# Shaping a minibinder for a glyoxalase-like domain

The chemical problem at this site is one of mixed character. On the target, a glyoxalase-like domain-containing protein from Actinomycetota, aromatic and aliphatic side chains sit among charged groups, spread over helices, strands and loops. A 77-residue minibinder has to accommodate them all while keeping its own fold.

Target sequence: MGFQVTIDVADPHAQARFWAAALGYDIEDHSNAIREILDQGFVSEDDVVDIDGRLHWRVAAAIRHPDDTDRNPLDDPAPRRLLFWQVSEAKRSKNRIHLDLNVGPDRLDDEVARLTALGATELYRVDEPHSNHVTLADPEGNEFCIQ

Starting binder: MLRVRVRAPNRGRHMIAKIKFKDEVISVDAEDAEVEDGQTVFEAEFDLDEDDDEDDEPQATILAGASVYLPDSVEVV

Computed backbone of the complex, before any changes:
């Protein structure tokens, strides 16, 4: 059984940039497929955005682990992949699911500095004999932990 | 009135059908579609002009999870 993570977002491309940098993942390039269906008249300029000379969907972006470039999202095992899907509803409460990133205890402070420089916000820390982690929010307020 | 039914393999809720007739495109989100026999069934309706050419056929493409797919079928109903 395979799975992927989908995150409802306001801005798929800003979220994809943050999470790709945070995880060391690659942003998927759909430019050729988008150009084809744009030329065929199935979509308009309102459905696409140009980012650094490449076409992207306005409503969606995806990132994947660099070792999983040849996998279909429906494969088993599925690629390690995050899909960012645009929604109009704003986040209103704490998320019921979040990611735990394993950075190692010796890297914790350096990773907090790196992630906040990328646009995360530190929320709180736990520094106890049995638990050492930091909870952060991504640029849209989605909670995640590093440990 | 031209009613078009588009079928694609069910790939979950992150699907949008772009259904085209002549110069008009209607977007249908999977949230507004039905699931039948492992397929997602999208429907759109187009207003017909009195001068519409009977050789004009509807077409569709499927956006699913940032990827683009051909539908299984496009039918006038």
């Amino acid at each position: 059984m395979g799975f992927q993570v989908t995150i409802d977002v306001a801005d798929p491309h800003a979220q994809a940039r943050f999470w790709a940098a945070a995880l060391g993942y690659d942003i998927e390039d759909h430019s050729n497929a988008i150009r084809e269906i744009l030329d065929q008249g199935f979509v308009s300029e309102d459905d696409v955005v140009d980012i650094d000379g490449r076409l992207h969907w306005r409503v969606a972006a995806a990132i994947r682990h660099p070792d999983d470039t040849d996998r279909n999202p429906l494969d088993d095992p599925a690629p390690r992949r995050l899909l960012f899907w645009q929604v109009s509803e704003a986040k209103r409460s704490k998320n019921r699911i979040h990611l735990d990133l394993n950075v190692g205890p010796d890297r914790l402070d350096d990773e907090v500095a790196r992630l906040t420089a990328l646009g995360a916000t530190e929320l709180y820390r736990v520094d106890e004999p049995h638990s050492n982690h930091v909870t952060l929010a991504d640029p849209e307020g989605n909670e995640f932990c590093i440990q | 009135m031209l009613r078009v039914r588009v079928r694609a393999p069910n790939r979950g809720r992150h699907m949008i059908a772009k259904i085209k007739f002549k110069d008009e495109v209607i977007s249908v989100d999977a949230e507004d579609a039905e699931v039948e026999d492992g397929q997602t069934v999208f429907e759109a309706e187009f207003d017909l002009d009195e001068d519409d050419d009977e050789d004009d056929e509807p077409q569709a493409t499927i956006l699913a999870g940032a990827s683009v797919y051909l539908p299984d079928s496009v039918e006038v109903v």

All structures and outcomes here are computed, and none has been measured. Each step modifies the running best and is compared with it.

## The loop leading into strand 7

The first step is A66P + S67D, and the resulting complex is predicted to be tighter than the starting one. Binder Pro66 keeps alanine's backbone hydrogen bond to target Trp57 and its packing on His30, loses the hydrogen bond to His30, and reaches Leu83. Where binder Ser67 only grazed His30, aspartate packs on target Leu74 and forms a salt bridge with Arg81, despite lying near the like-charged Glu28. A stiffer loop and a new ion pair plausibly outweigh some packing lost by binder His14 and Ile16. Both changes are carried forward.

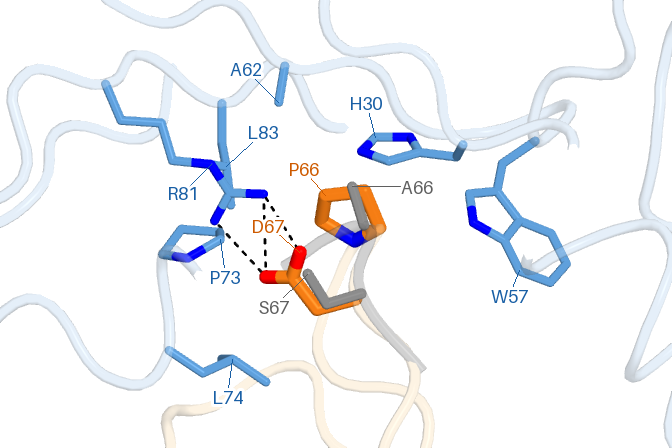
A66P + S67D, with old side chains gray, new ones orange and target residues blue, including His30, Trp57, Arg81 and Leu83. Each close-up shows one of several predicted models, with close polar atoms joined by dashes; the discussion ignores those that don't recur across predictions.

## Strand 2 and the neighboring loops

Next, K18E + L63S registers as a large predicted regression from the running best. Binder Lys18 had packed on target Phe42, and binder Leu63 on Trp57. The variant has no reliable pose, so I cannot describe new contacts, but shortening both side chains removes hydrocarbon from beside two aromatic rings.

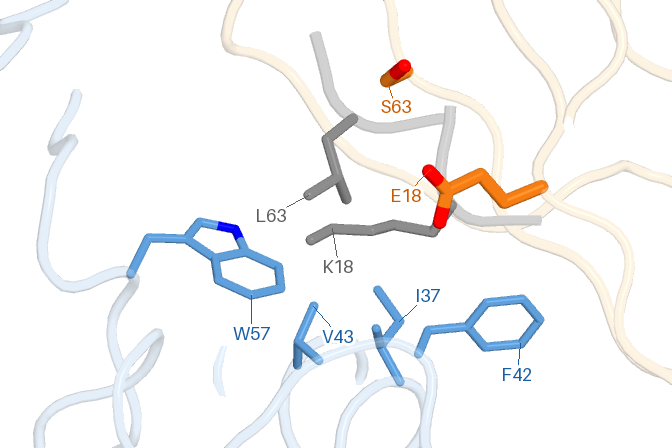
K18E + L63S, with target Ile37, Phe42, Val43 and Trp57.

With K18R + D67G, I expect binding to weaken greatly. Binder Arg18 trades packing on target Phe42 for a hydrogen bond to its backbone. Glycine at binder position 67 gives up target Arg81 and Leu74, and binder Arg11 loses its hydrogen bond to the Leu74 backbone. Relief from the nearby target Glu28 evidently does not compensate.

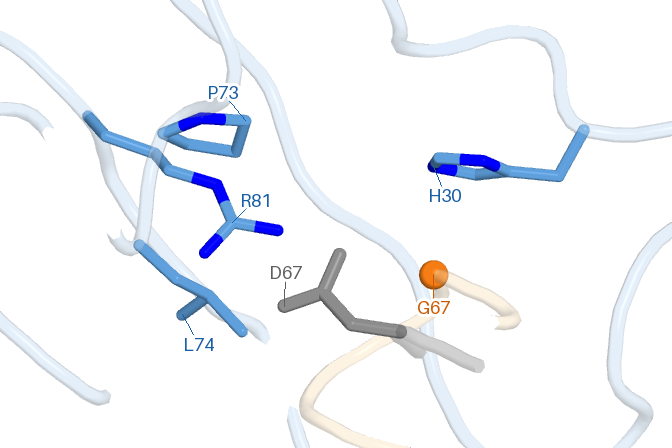
D67G, with target His30, Pro73, Leu74 and Arg81.

The complex bearing H14V + K18Y is modelled as looser than the running best. Binder Tyr18 packs on target Val43 as well as Phe42, but binder Val14 has no stable contact where histidine rested on target Trp85. That loss may matter more than the extra packing.

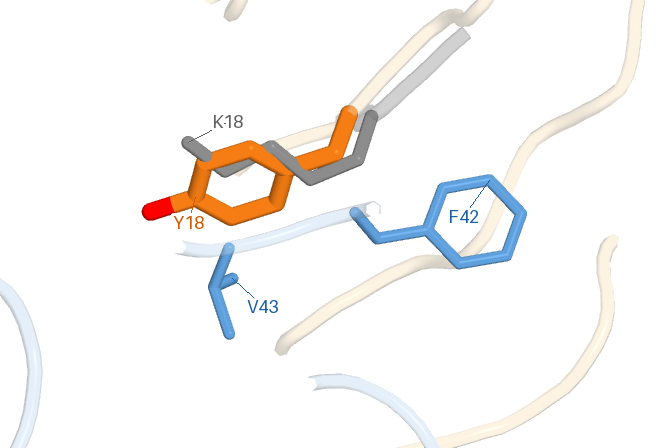
K18Y, with target Phe42 and Val43.

P66Y + D67S comes out as a large predicted setback. Binder Tyr66 keeps the backbone hydrogen bond to target Trp57 and packs on Trp57, Ala60 and Trp85, abandoning proline's contacts with His30 and Leu83. Binder Ser67 forfeits the Arg81 salt bridge and Leu74 packing. Both substitutes for this aspartate have now accompanied large losses, though neither was tested alone.

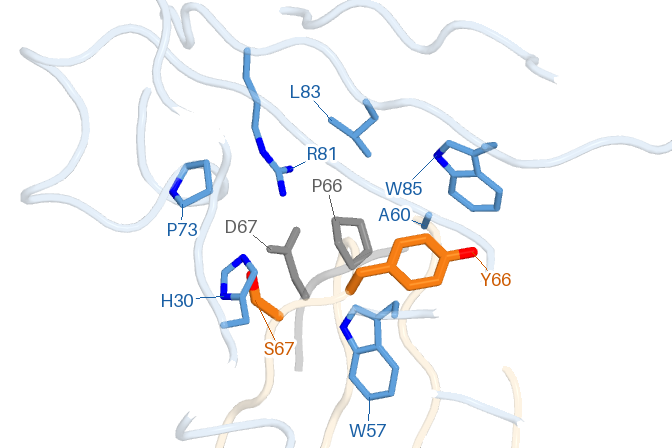
P66Y + D67S, with target His30, Trp57, Ala60, Arg81 and Trp85.

My expectation for R13K + A60L is much weaker binding. Binder Lys13 gains a hydrogen bond to target Thr6, where arginine had no stable contact, and binder Leu60 merely brushes Phe42, as alanine did. The contacts do not explain the result. Because its strand neighbors face the target, binder position 60 may point inward, where leucine could crowd the core.

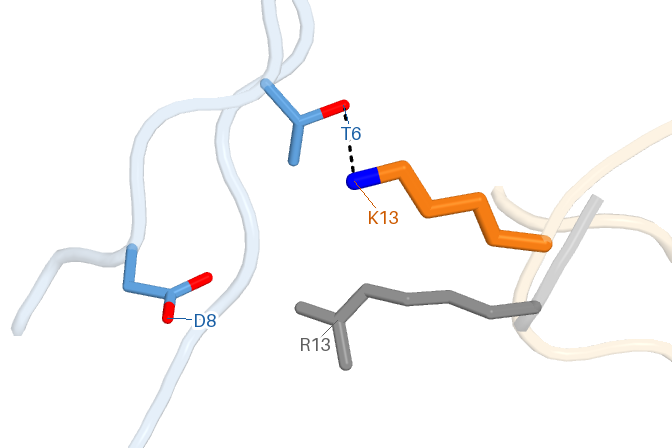
R13K, with target Thr6 and Asp8.

With R11Y + H14T, the predicted complex is about as tight as the running best. Binder Tyr11 still packs on target Leu74 but loses arginine's hydrogen bond to that backbone and its salt bridge with Asp75. Binder Thr14 preserves the Trp85 contact. Small gains and losses elsewhere may cancel, and the pair is not kept.

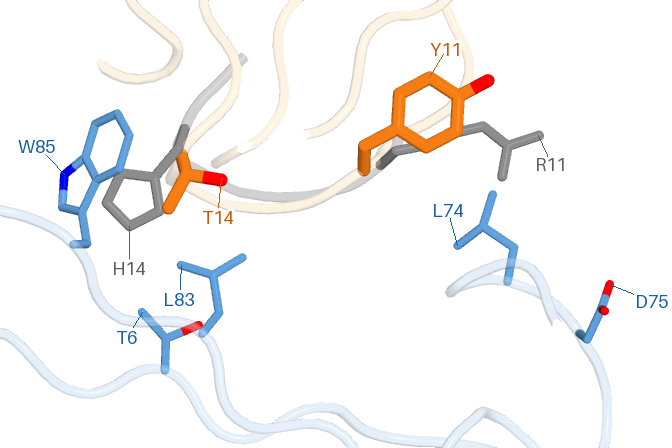
R11Y + H14T, with target Leu74, Asp75 and Trp85.

## The surfaces around target Trp57 and Phe42

Q59R + G65F is a predicted improvement on the running best. Binder Arg59 packs on target Phe42, just as glutamine did. The larger difference is at binder position 65, where glycine scarcely reached the target and phenylalanine now lies against Trp57, Val59 and Trp85. Covering that nonpolar patch is the likelier explanation, although the changes are not separated. Both are carried forward.

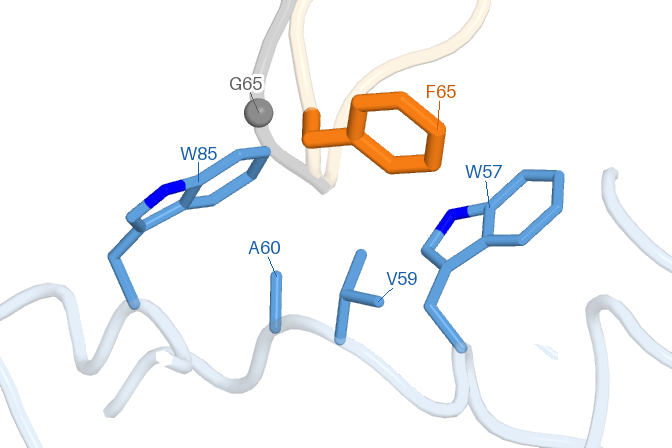
G65F, with target Trp57, Val59, Ala60 and Trp85.

I expect V25F + A60V to weaken binding sharply. Binder Val25 made only glancing contact, whereas Phe25 packs on target Phe42, Val43 and Ser44. However, binder Lys18 and Lys20 both lose Phe42, and binder Val60 makes no lasting contact. The new ring may displace useful neighbors, or valine may disturb the fold.

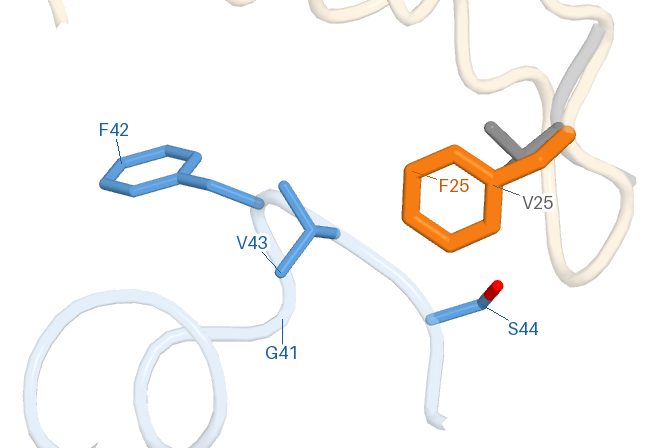
V25F, with the old binder laid onto the new pose, beside target Gly41, Phe42, Val43 and Ser44.

For R13H + A60K, the modelled complex is far looser. In the running best, binder Arg13 now packs on and hydrogen-bonds to target Thr6, while binder Ala60 only skims Phe42. No dependable pose emerges for the variant. If that alanine faces the core, a lysine would be costly to bury.

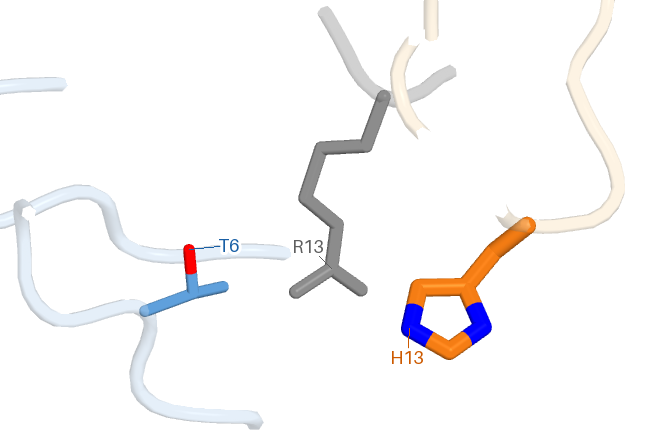
R13H, with the variant laid onto the earlier design's pose, beside target Thr6.

F65M + P66A is a steep predicted decline. Binder Met65 leaves target Trp57, Val59 and Trp85 for Pro73 and a backbone hydrogen bond to Arg81. Binder Ala66 keeps the hydrogen bond to target Trp57 but none of proline's packing on His30, Ala62, Arg81 and Leu83. I read this as a more flexible loop slipping off the aromatic patch.

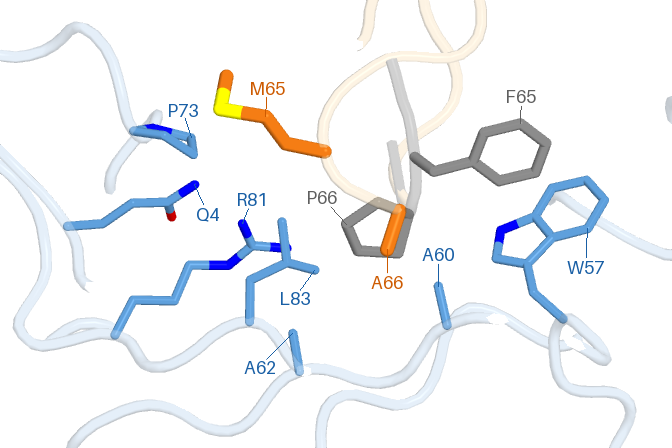
F65M + P66A, with target Trp57, Ala62, Pro73, Arg81 and Leu83.

K18F + A60K should, by the computation, weaken binding greatly. The pose is too uncertain to say whether binder Phe18 inherits lysine's packing on target Phe42. Lysine at binder position 60, in place of an alanine with little contact, has now twice accompanied an unresolved pose, which makes it the stronger suspect.

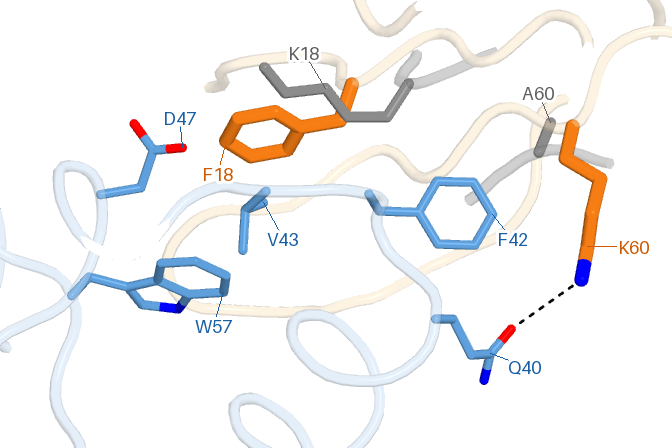
K18F + A60K, with target Gln40, Phe42, Val43, Asp47 and Trp57.

The complex with R59H + F65L is predicted to be much the same as the running best. Binder His59 takes over the packing on target Phe42, and binder Leu65 holds Trp57 and Trp85 while losing target Val59. The patch seems to accept a branched aliphatic group as well as a ring. Neither change is kept.

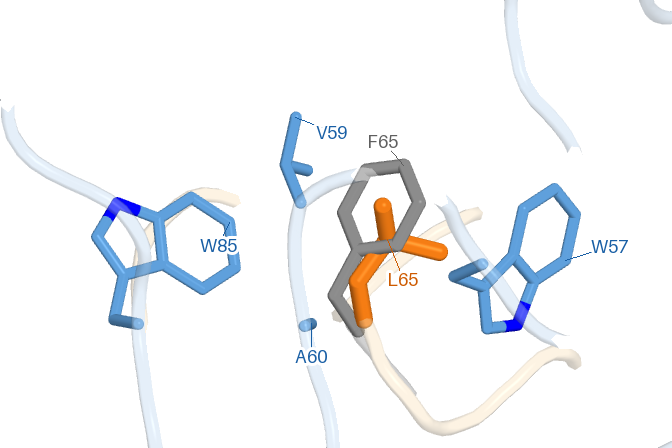
F65L, with target Trp57, Val59, Ala60 and Trp85.

## Strand 6 and the edges of the site

T61V + L63I counts as a predicted gain over the running best. Binder Val61 retains threonine's contacts with target Ile37 and Phe42, with a methyl replacing the hydroxyl. Binder Ile63 keeps leucine's contact with target Trp57 and adds Ile37. Binder Lys18 also reaches target Val43, and binder Phe65 reaches target Ala60. Nonpolar, beta-branched residues suit a strand and probably fit this greasy surface more closely. Both changes are carried forward.

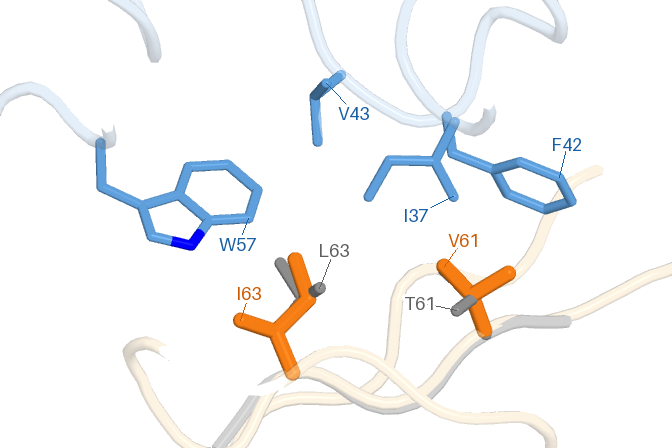
T61V + L63I, with target Ile37, Phe42, Val43 and Trp57.

I expect H14R + F65L to leave binding essentially unchanged. Binder Arg14 packs on target Trp85 as histidine did, while binder Leu65 keeps target Trp57 and Ala60 but loses Val59 and Trp85. The salt bridge from binder Arg11 to target Asp75 also goes, again without evident net cost. The running best stands.

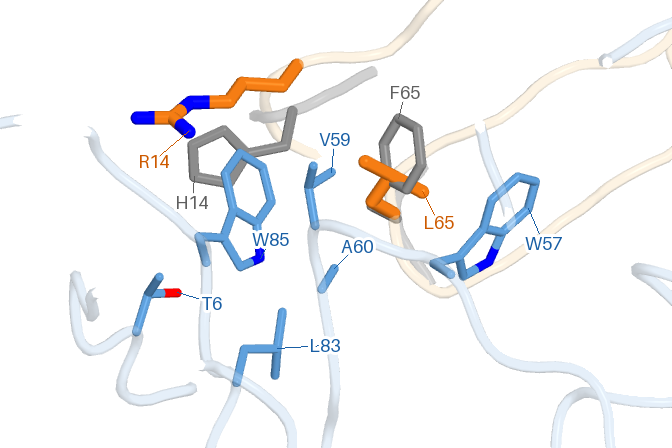
H14R + F65L, with target Trp57, Val59, Ala60 and Trp85.

The complex carrying A60L + I63T is computed to be far looser. Binder Leu60, like alanine, hardly meets target Phe42, and binder Thr63 keeps Trp57 but lets go of Ile37. Both binder lysines on strand 2 lose a contact too. A smaller, more polar residue on the contact face may compound crowding inside the binder.

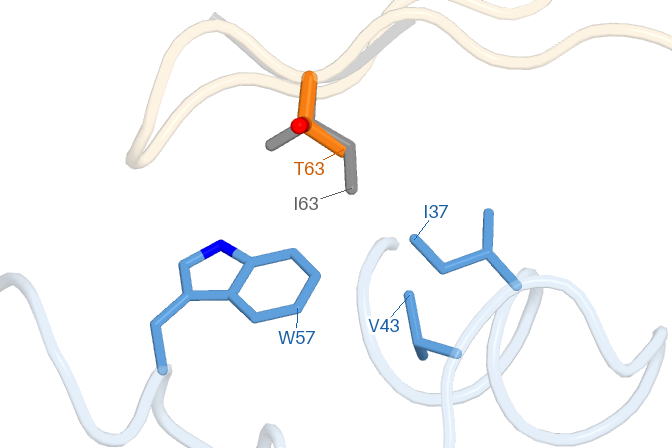
I63T, with target Ile37, Val43 and Trp57.

H14I + K20F brings a large predicted regression. Binder Phe20 packs on target Gly41 and Phe42, the same partners lysine had. Binder Ile14 loses target Trp85, binder Arg11 loses Asp75, and binder Arg13 moves near the like-charged target Arg81. An unfavorable shift of that binder loop could account for the loss.

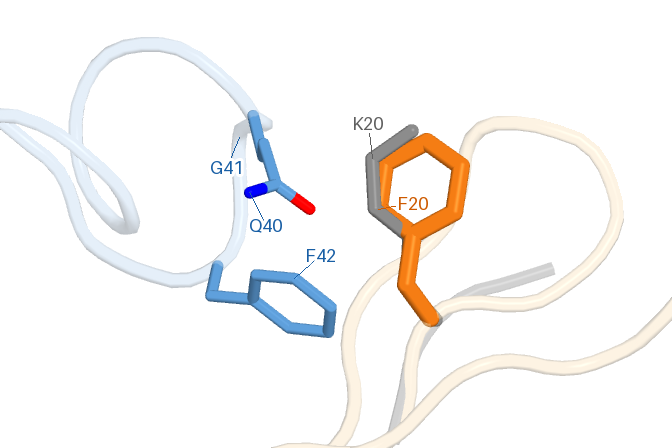
K20F, with target Gln40, Gly41 and Phe42.

For H14Y + I63L, I expect weaker binding. Binder Tyr14 fails to hold histidine's contact with target Trp85. Binder Leu63 still meets target Trp57, but both it and binder Val61 lose Ile37. This fits a preference for isoleucine's shape, although the tyrosine could share the blame.

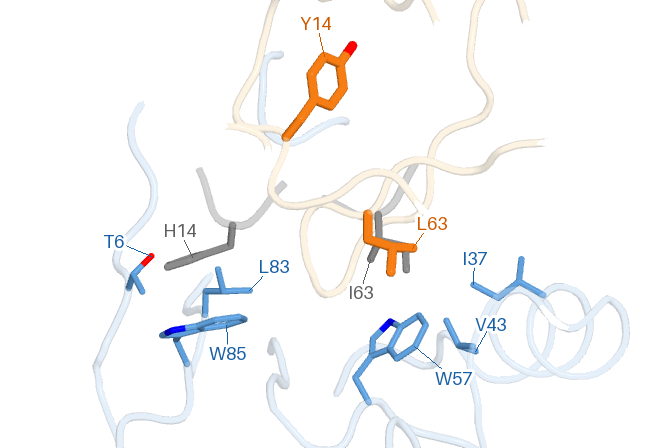
H14Y + I63L, with target Ile37, Trp57 and Trp85.

## What this target wants

The overall best carries Q59R + T61V + L63I + G65F + A66P + S67D. It is predicted to bind far better than the start, with a confidently modelled interface.

Final binder: MLRVRVRAPNRGRHMIAKIKFKDEVISVDAEDAEVEDGQTVFEAEFDLDEDDDEDDEPRAVIIAFPDVYLPDSVEVV

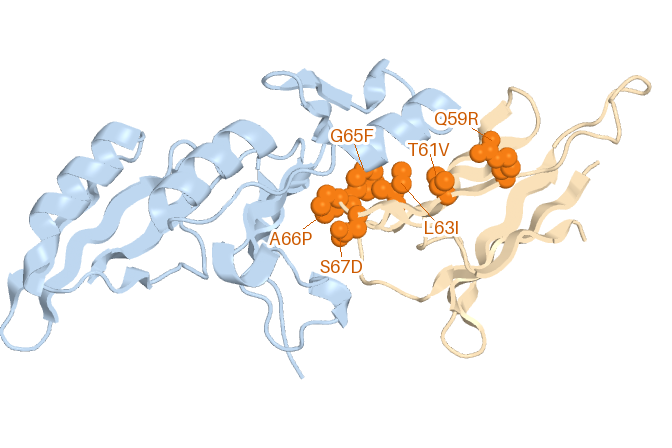
The whole final complex, with the target pale blue, the binder pale orange and side chains that differ from the start as orange spheres.

Every change came paired, so preferences at single positions remain inferences. The predictions favor a continuous nonpolar surface over target Ile37, Phe42, Trp57 and Trp85, supplied by beta-branched Val61 and Ile63 and a bulky hydrophobe at binder position 65, either phenylalanine or leucine. Binder Val68 extends that cover to target Ala33. They also favor proline at binder position 66, with its backbone hydrogen bond to target Trp57, followed by aspartate to pair with target Arg81.

At the edges, binder Lys18, Lys20, Val25 and Arg59 surround target Phe42, with histidine apparently acceptable at 59. Binder position 14 does best when it touches target Trp85, as histidine, threonine and arginine do and valine, isoleucine and tyrosine do not. The salt bridge from binder Arg11 appears dispensable.

The predictions argue against small polar residues at binder position 63, replacing Lys18, or adding aromatic bulk at 20 or 25. They also favor leaving binder Ala60 small: it contributes almost no contact, yet every variant that enlarges it is predicted to bind far worse.